Scientist: The surface covered on our target, a putative polyketide cyclase, consists of helical stretches near both ends of the chain, nearby loop residues and the C-terminal tail. The binder is a nanobody, numbered sequentially along its chain.

Target: MAGHTENEITIAAPVDLVWDMTNDLERWPELFSEYASCEVLSREANTVTFRLTMHPDENGKVWSWVSERTADREKLVVRARRVETGPFEYMNIVWEYEETPDGTRMHWTQDFAMKPDAPVDDAGMTDIINRNSPIQMALIRDRIEEVSCTTP

Starting nanobody: QVQLQESGGGLVQAGGSLRLSCAASGRTDDLFSMGWFRQAPGKEREFVTAILISYGYTNYADSVKGRFTISRDNAKNTAYLQMNSLKPEDTAVYYCAGQKEWGKYLPENFDYWGQGTQVTVSS

Folding the sequences together gives this model.
Amino acid sequence: MAGHTENEITIAAPVDLVWDMTNDLERWPELFSEYASCEVLSREANTVTFRLTMHPDENGKVWSWVSERTADREKLVVRARRVETGPFEYMNIVWEYEETPDGTRMHWTQDFAMKPDAPVDDAGMTDIINRNSPIQMALIRDRIEEVSCTTP
Amino acid sequence: QVQLQESGGGLVQAGGSLRLSCAASGRTDDLFSMGWFRQAPGKEREFVTAILISYGYTNYADSVKGRFTISRDNAKNTAYLQMNSLKPEDTAVYYCAGQKEWGKYLPENFDYWGQGTQVTVSS
């Protein structure tokens, strides 16, 4: 079957700050521990085409791909897809933001299917994403909360 | 490198106002934030305020919130600190500071510093 993941976190910061920091693509290497670089290739209206490059994995392999990302600030939704799909048949991503009494809830949805010759199947990639996303979300939360807080 | 040049300090009566300026020059596209710290005699340098350059987000120490306002003129690469309702406790050397990358608002996380300007508030 196809793969589907949902992960979320609450960040004790205003939604505008969470939006601005998580959508500042050129600073993603400072925000995400797994990305070595993020390069904007083109921009048209609120749609950005960009290249992500990860740090080398445990075997020394460097993964890199092009994605497209469309941000809707009024609806607090970002939609993205891989343009260079690599091992995926497709990879579609939705980020949603919601103001809450405790700050901002950030919710990530990923819908994908793996190619038959991919090194992992749908279930395997689901497990990888569900392991990695909460780790990245917690690091992002901590970094944004440090910027938002004036007390040590 | 970024160079920060402060101005606007001086002597003022309690309840009065002053405006500080900090002009940034050099590779100002490297800046994540600009702001001020202050240091009174015999005390550690303490955070006053900062503005996140790309986002316009502002933070204030509790002791100055509601009285001080930070702003920035992007065309001039200059930050301003409007200080109103000044108290004798605000007497300090005020240092403009800038972060290259985000971090907590502690002196060790700021990469660029001005030379400081004295603010003295008399009772």

How do they meet?

Colleague: The binder's CDR2 lies against target residues from Leu17 to Asp24, CDR1 meets target Arg27, and CDR3 reaches target Glu30 and the tail. All three loops touch target Val147. The structures, like every verdict on whether binding rises, falls or holds, are computed rather than measured.

Scientist: What does Trp102Tyr do in CDR3?

Colleague: Predicted affinity increases, and this variant becomes the parent, the design we build on. Tyrosine keeps tryptophan's contacts with target Glu30, Arg143 and Val147, adds Met21 and Leu31, and hydrogen-bonds to the backbone of Glu30 and Leu31. The slimmer, hydroxyl-tipped ring may fit better between the helices.

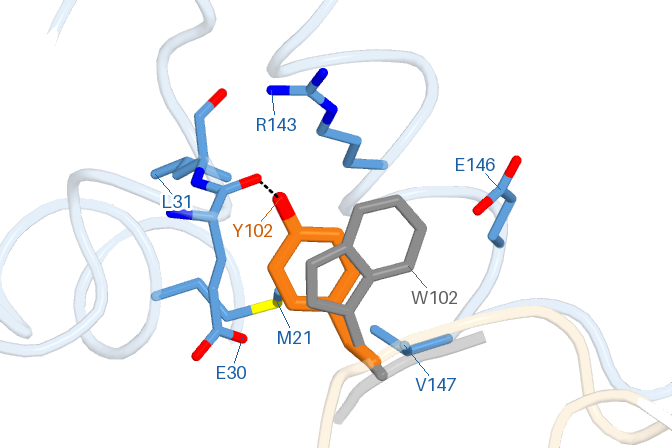
Trp102Tyr, with the old side chain gray, the new one orange and target residues blue, including Met21, Glu30 and Leu31. Each close-up shows one of several predicted models, with close polar atoms joined by dashes; the text follows the consensus of the predictions, so the two can differ.

Scientist: And Phe32Ile in CDR1?

Colleague: The modelled interaction gets weaker, so phenylalanine stays. Isoleucine still touches target Arg27 but misses Val147, and the backbone of binder Lys100 loses its hydrogen bond to that arginine. The branched side chain seems too short to bridge the helices.

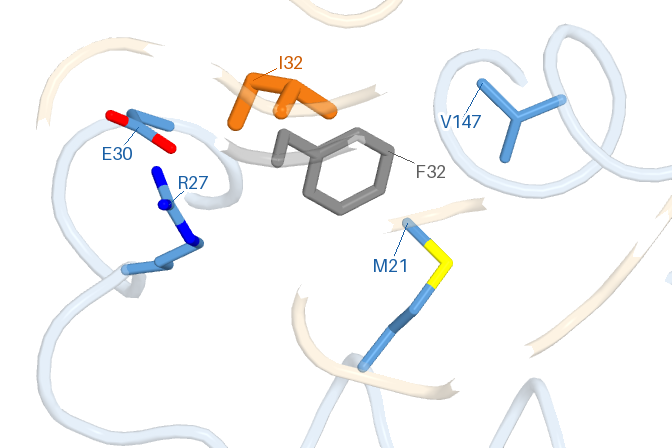
Phe32Ile beside target Arg27 and Val147.

Scientist: What about Ser54Trp in CDR2?

Colleague: Predicted affinity is far lower. Serine has no consistent target contact. Tryptophan rests against target Arg27, but binder Tyr102 loses touch with target Val147, suggesting that the bulk disturbs the fit elsewhere. Serine stays.

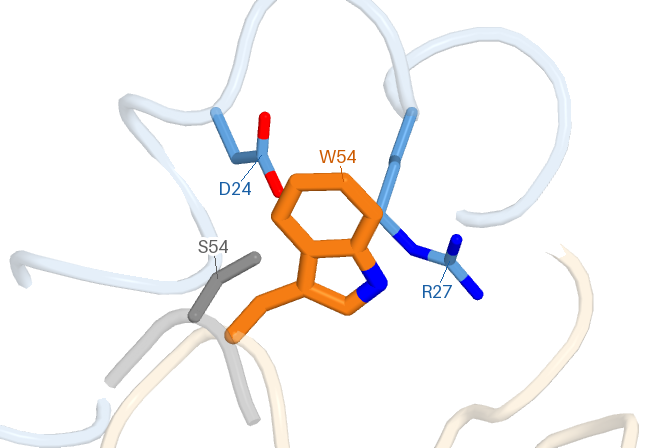
Ser54Trp with target Asp24 and Arg27.

Scientist: How does Tyr57His fare, in the same loop?

Colleague: Predicted affinity is essentially unchanged, and the parent stands. Either ring lies against target Pro14 and Leu17. Histidine adds a hydrogen bond to the backbone of target Cys149, but some contacts with target Val147 and Thr150 disappear elsewhere, perhaps cancelling the gain.

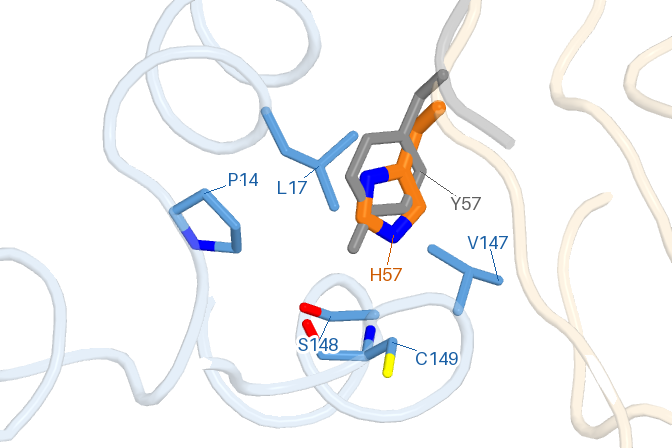
Tyr57His near target Pro14, Leu17 and Cys149.

Scientist: And Tyr55Ile, also in CDR2?

Colleague: That variant is predicted to bind much more weakly and is dropped. Tyrosine covers target Asp20, Met21 and Asp24 and hydrogen-bonds to Asp24. Isoleucine, with neither ring nor hydroxyl, touches only Asp20.

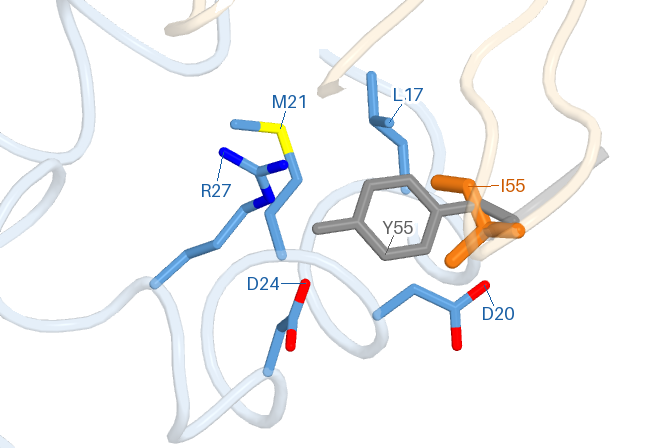
Tyr55Ile facing target Asp20, Met21 and Asp24.

Scientist: What happens with Tyr105Gln in CDR3?

Colleague: It is predicted to boost binding, making Trp102Tyr/Tyr105Gln the parent. Tyrosine touches target Val147 and Thr150 and hydrogen-bonds to the Val147 backbone. Glutamine keeps Thr150 and forms a backbone-to-backbone hydrogen bond with target Cys149, while binder Lys104 and Leu106 gain contacts with target Cys149 and Thr151, respectively. Removing the ring may let the tail settle along the loop.

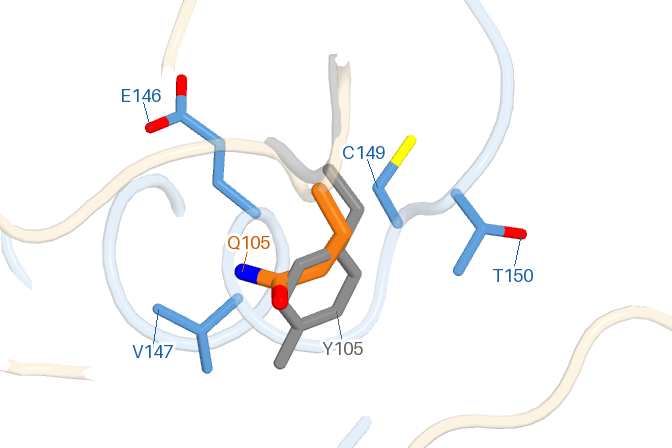
Tyr105Gln alongside target Val147, Cys149 and Thr150.

Scientist: What does Tyr55Ile do in this parent?

Colleague: Predicted affinity decreases sharply, so tyrosine remains. Isoleucine now touches target Leu17 as well as Asp20, but again gives up Met21 and the hydrogen bond to Asp24. The new tail contacts apparently cannot compensate.

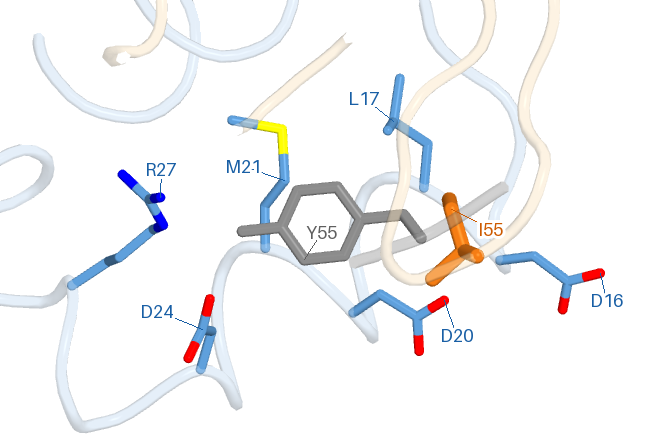
Tyr55Ile with target Leu17, Asp20, Met21 and Asp24.

Scientist: And Leu106Arg in CDR3?

Colleague: It is predicted to diminish binding and is not kept. Leucine rests on target Thr151 and Pro152, whereas arginine finds no lasting partner. Losing that nonpolar contact probably explains the cost.

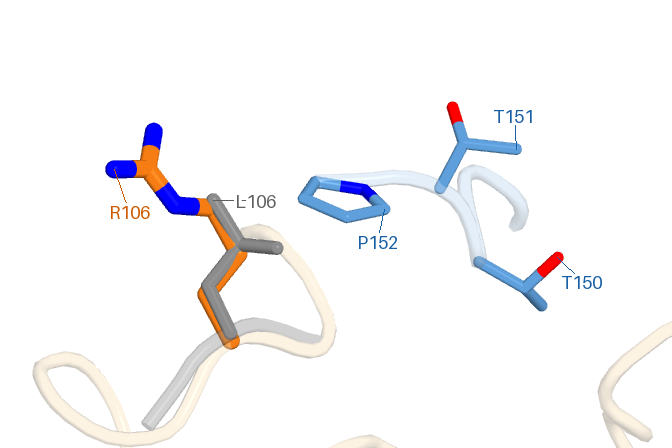
Leu106Arg beside target Thr150, Thr151 and Pro152.

Scientist: How about Gly103Arg, earlier in that loop?

Colleague: Predicted affinity is lower, and glycine stays. Both residues merely graze target Glu146 and Val147, so arginine gains no evident salt bridge. Despite some new contacts elsewhere, binder Asn59 loses its hydrogen bond to the target Val147 backbone, and binder Gln105 leaves target Thr150. A side chain here may reshape the loop.

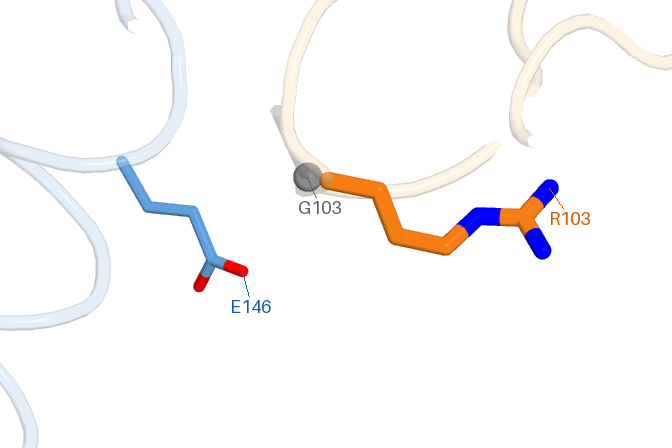
Gly103Arg near target Glu146.

Scientist: What comes of Tyr55Trp?

Colleague: The modelled interaction gets far weaker, and the parent is retained. The variant cannot be placed reliably on the target, so its contacts offer no explanation. Possibly the larger ring does not fit where tyrosine meets target Asp20, Met21 and Asp24.

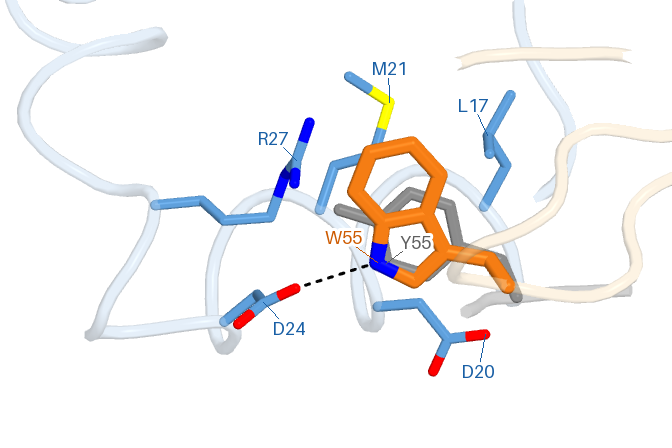
Tyr55Trp with target Asp20, Met21 and Asp24.

Scientist: And Glu101Thr in CDR3?

Colleague: This variant is predicted to bind more tightly, so Glu101Thr/Trp102Tyr/Tyr105Gln becomes the parent. Glutamate only brushes target Glu30, which shares its negative charge. Threonine hydrogen-bonds to it, and binder Tyr102 regains a contact with target Arg143. A neutral hydrogen-bond donor plausibly suits this acidic neighbor better.

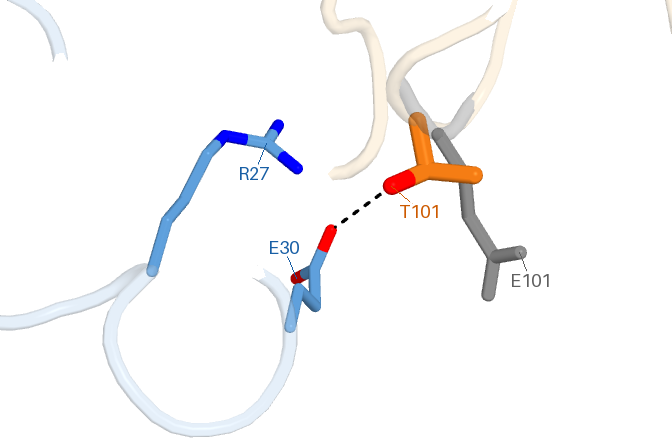
Glu101Thr beside target Arg27 and Glu30.

Scientist: What does Gly103Lys do?

Colleague: Predicted affinity decreases, so it is set aside. Like glycine, lysine hardly reaches target Glu146 or Val147. Binder Asn59 shifts its hydrogen bond from the backbone of target Val147 to that of Ser148, and binder Gln105 loses packing against the tail. Both long, positive side chains seem to unsettle their surroundings, though size and charge cannot be separated here.

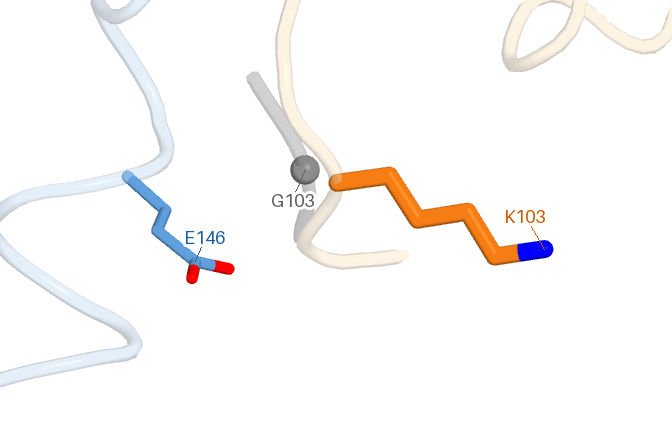
Gly103Lys near target Glu146.

Scientist: And Tyr55His?

Colleague: It is predicted to bind more weakly, so tyrosine stays. Histidine preserves the contacts with target Asp20, Met21 and Asp24 but lacks the hydrogen bond to Asp24. The penalty is milder than isoleucine's, suggesting that both ring and hydroxyl contribute.

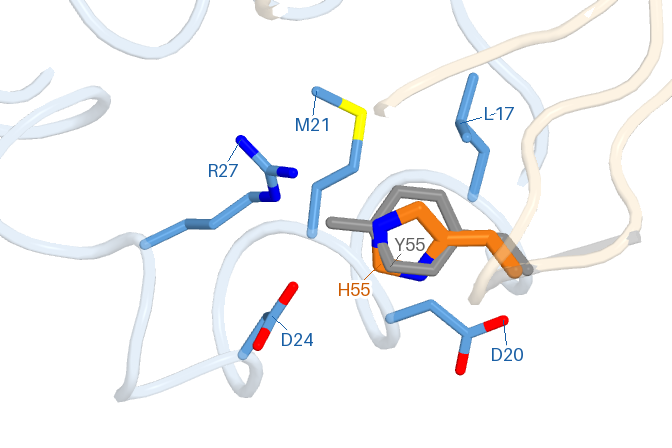
Tyr55His facing target Asp20, Met21 and Asp24.

Scientist: What about Tyr102Trp, restoring the starting residue?

Colleague: Predicted affinity is much lower, and the parent stands. Tryptophan touches the same target residues as tyrosine, while binder Gln105 loses packing against target Cys149. The direction agrees with the earlier comparison, but the contacts do not explain so large a drop.

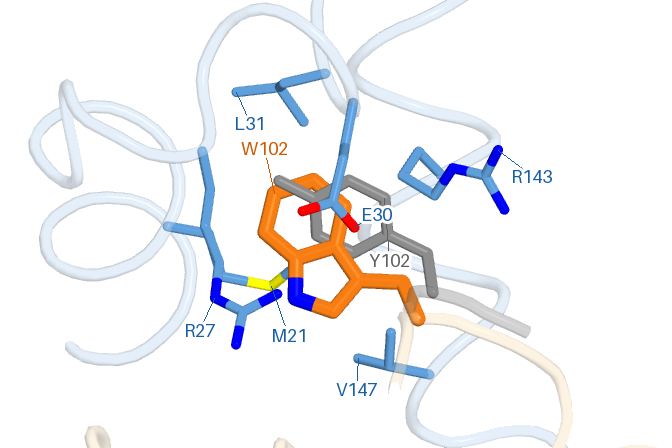
Tyr102Trp among target Met21, Glu30, Leu31, Arg143 and Val147.

Scientist: How does Asp30Leu fare in CDR1?

Colleague: The modelled interaction is about as strong as before, so the parent is kept. Either residue only skims target Arg27, and the position probably lies too far out to matter much.

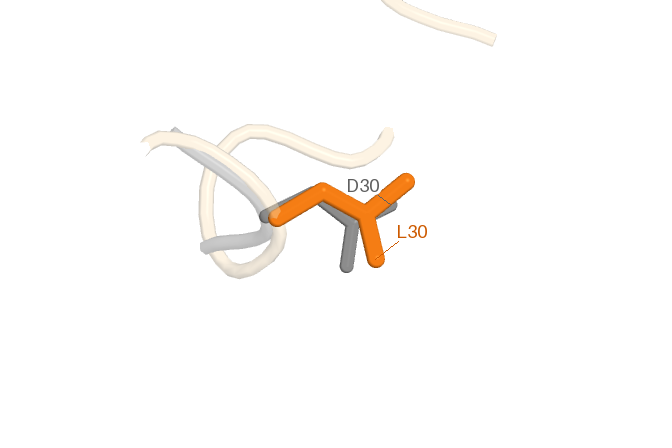
Asp30Leu, with no target residue near enough to be drawn.

Scientist: And Phe32His?

Colleague: It is predicted to diminish binding greatly and is discarded. Histidine stays against target Arg27 and hydrogen-bonds to it and Glu30, but loses Val147. Binder Lys100 and Thr101 also lose their own hydrogen bonds to target Arg27 and Glu30. The polar ring appears to compete with its neighbors while sacrificing a hydrophobic contact.

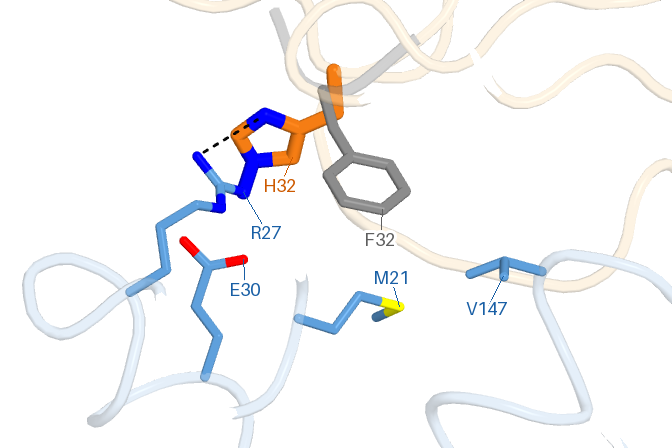
Phe32His with target Arg27, Glu30 and Val147.

Scientist: What happens with Tyr102His?

Colleague: Predicted affinity decreases steeply, so tyrosine is retained. The nanobody sits differently, with histidine against target Glu146 instead of tyrosine's partners Met21, Arg27, Glu30, Leu31, Arg143 and Val147. The smaller, more polar ring may be unable to anchor the original arrangement.

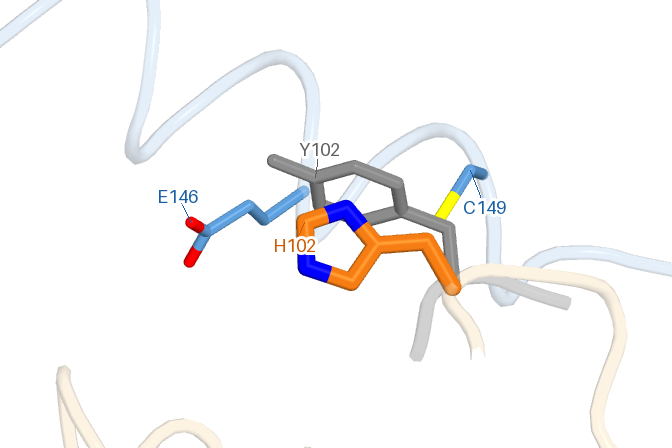
Tyr102His near target Glu146 and Cys149, with the parent laid onto the variant's pose.

Scientist: And Leu106Arg in the current parent?

Colleague: Predicted affinity holds roughly level, and leucine stays. This time arginine touches target Pro152 and hydrogen-bonds to the backbone of Thr151 and Pro152. That may offset the loss of leucine's packing, as it does not in the earlier parent.

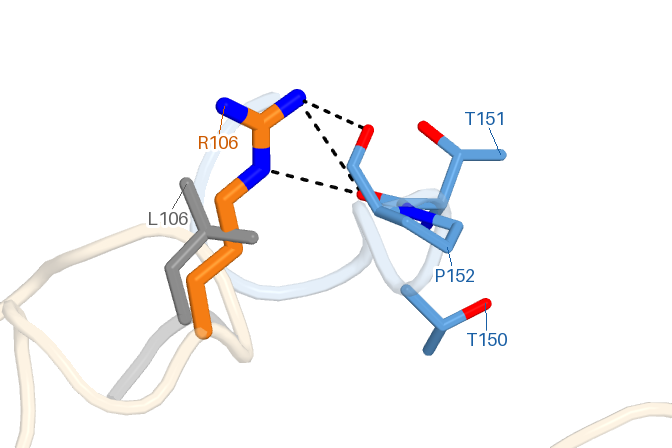
Leu106Arg alongside target Thr150, Thr151 and Pro152.

Scientist: Which design comes out best overall?

Colleague: Glu101Thr/Trp102Tyr/Tyr105Gln, which is predicted to bind far more tightly than the starting nanobody and has a confidently modelled interface.

Its sequence: QVQLQESGGGLVQAGGSLRLSCAASGRTDDLFSMGWFRQAPGKEREFVTAILISYGYTNYADSVKGRFTISRDNAKNTAYLQMNSLKPEDTAVYYCAGQKTYGKQLPENFDYWGQGTQVTVSS

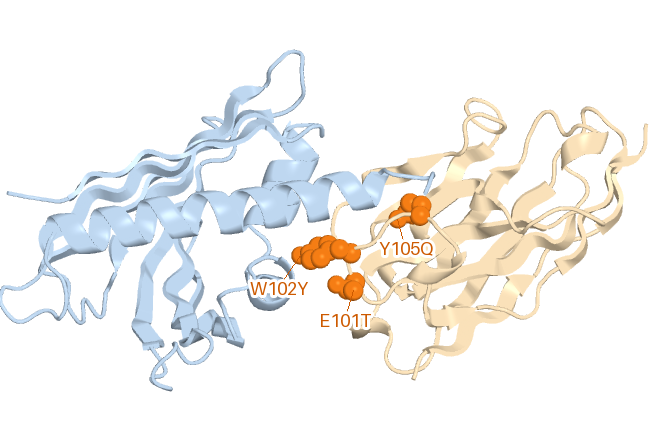
The final complex, with the target pale blue, the binder pale orange and the Glu101Thr/Trp102Tyr/Tyr105Gln side chains as orange spheres.

Scientist: So what does this target want from a binder?

Colleague: The predictions favor three aromatic anchors on the binder: Tyr102 between the helices, Phe32 spanning target Arg27 and Val147, and Tyr55 hydrogen-bonding to target Asp24. Around them, they favor a small neutral donor at binder position 101 facing target Glu30, glycine at 103, and glutamine at 105 with leucine at 106 along the tail. Binder Asn59 supports these by bonding to the target Val147 backbone, while binder positions 30 and 57 tolerate the substitutions tried.

They argue against replacing the anchors, even with other rings, and against bulk at binder position 54, a negative charge at 101 or long positive side chains at 103. Added hydrogen bonds are not expected to help when they displace existing ones and cost hydrophobic packing.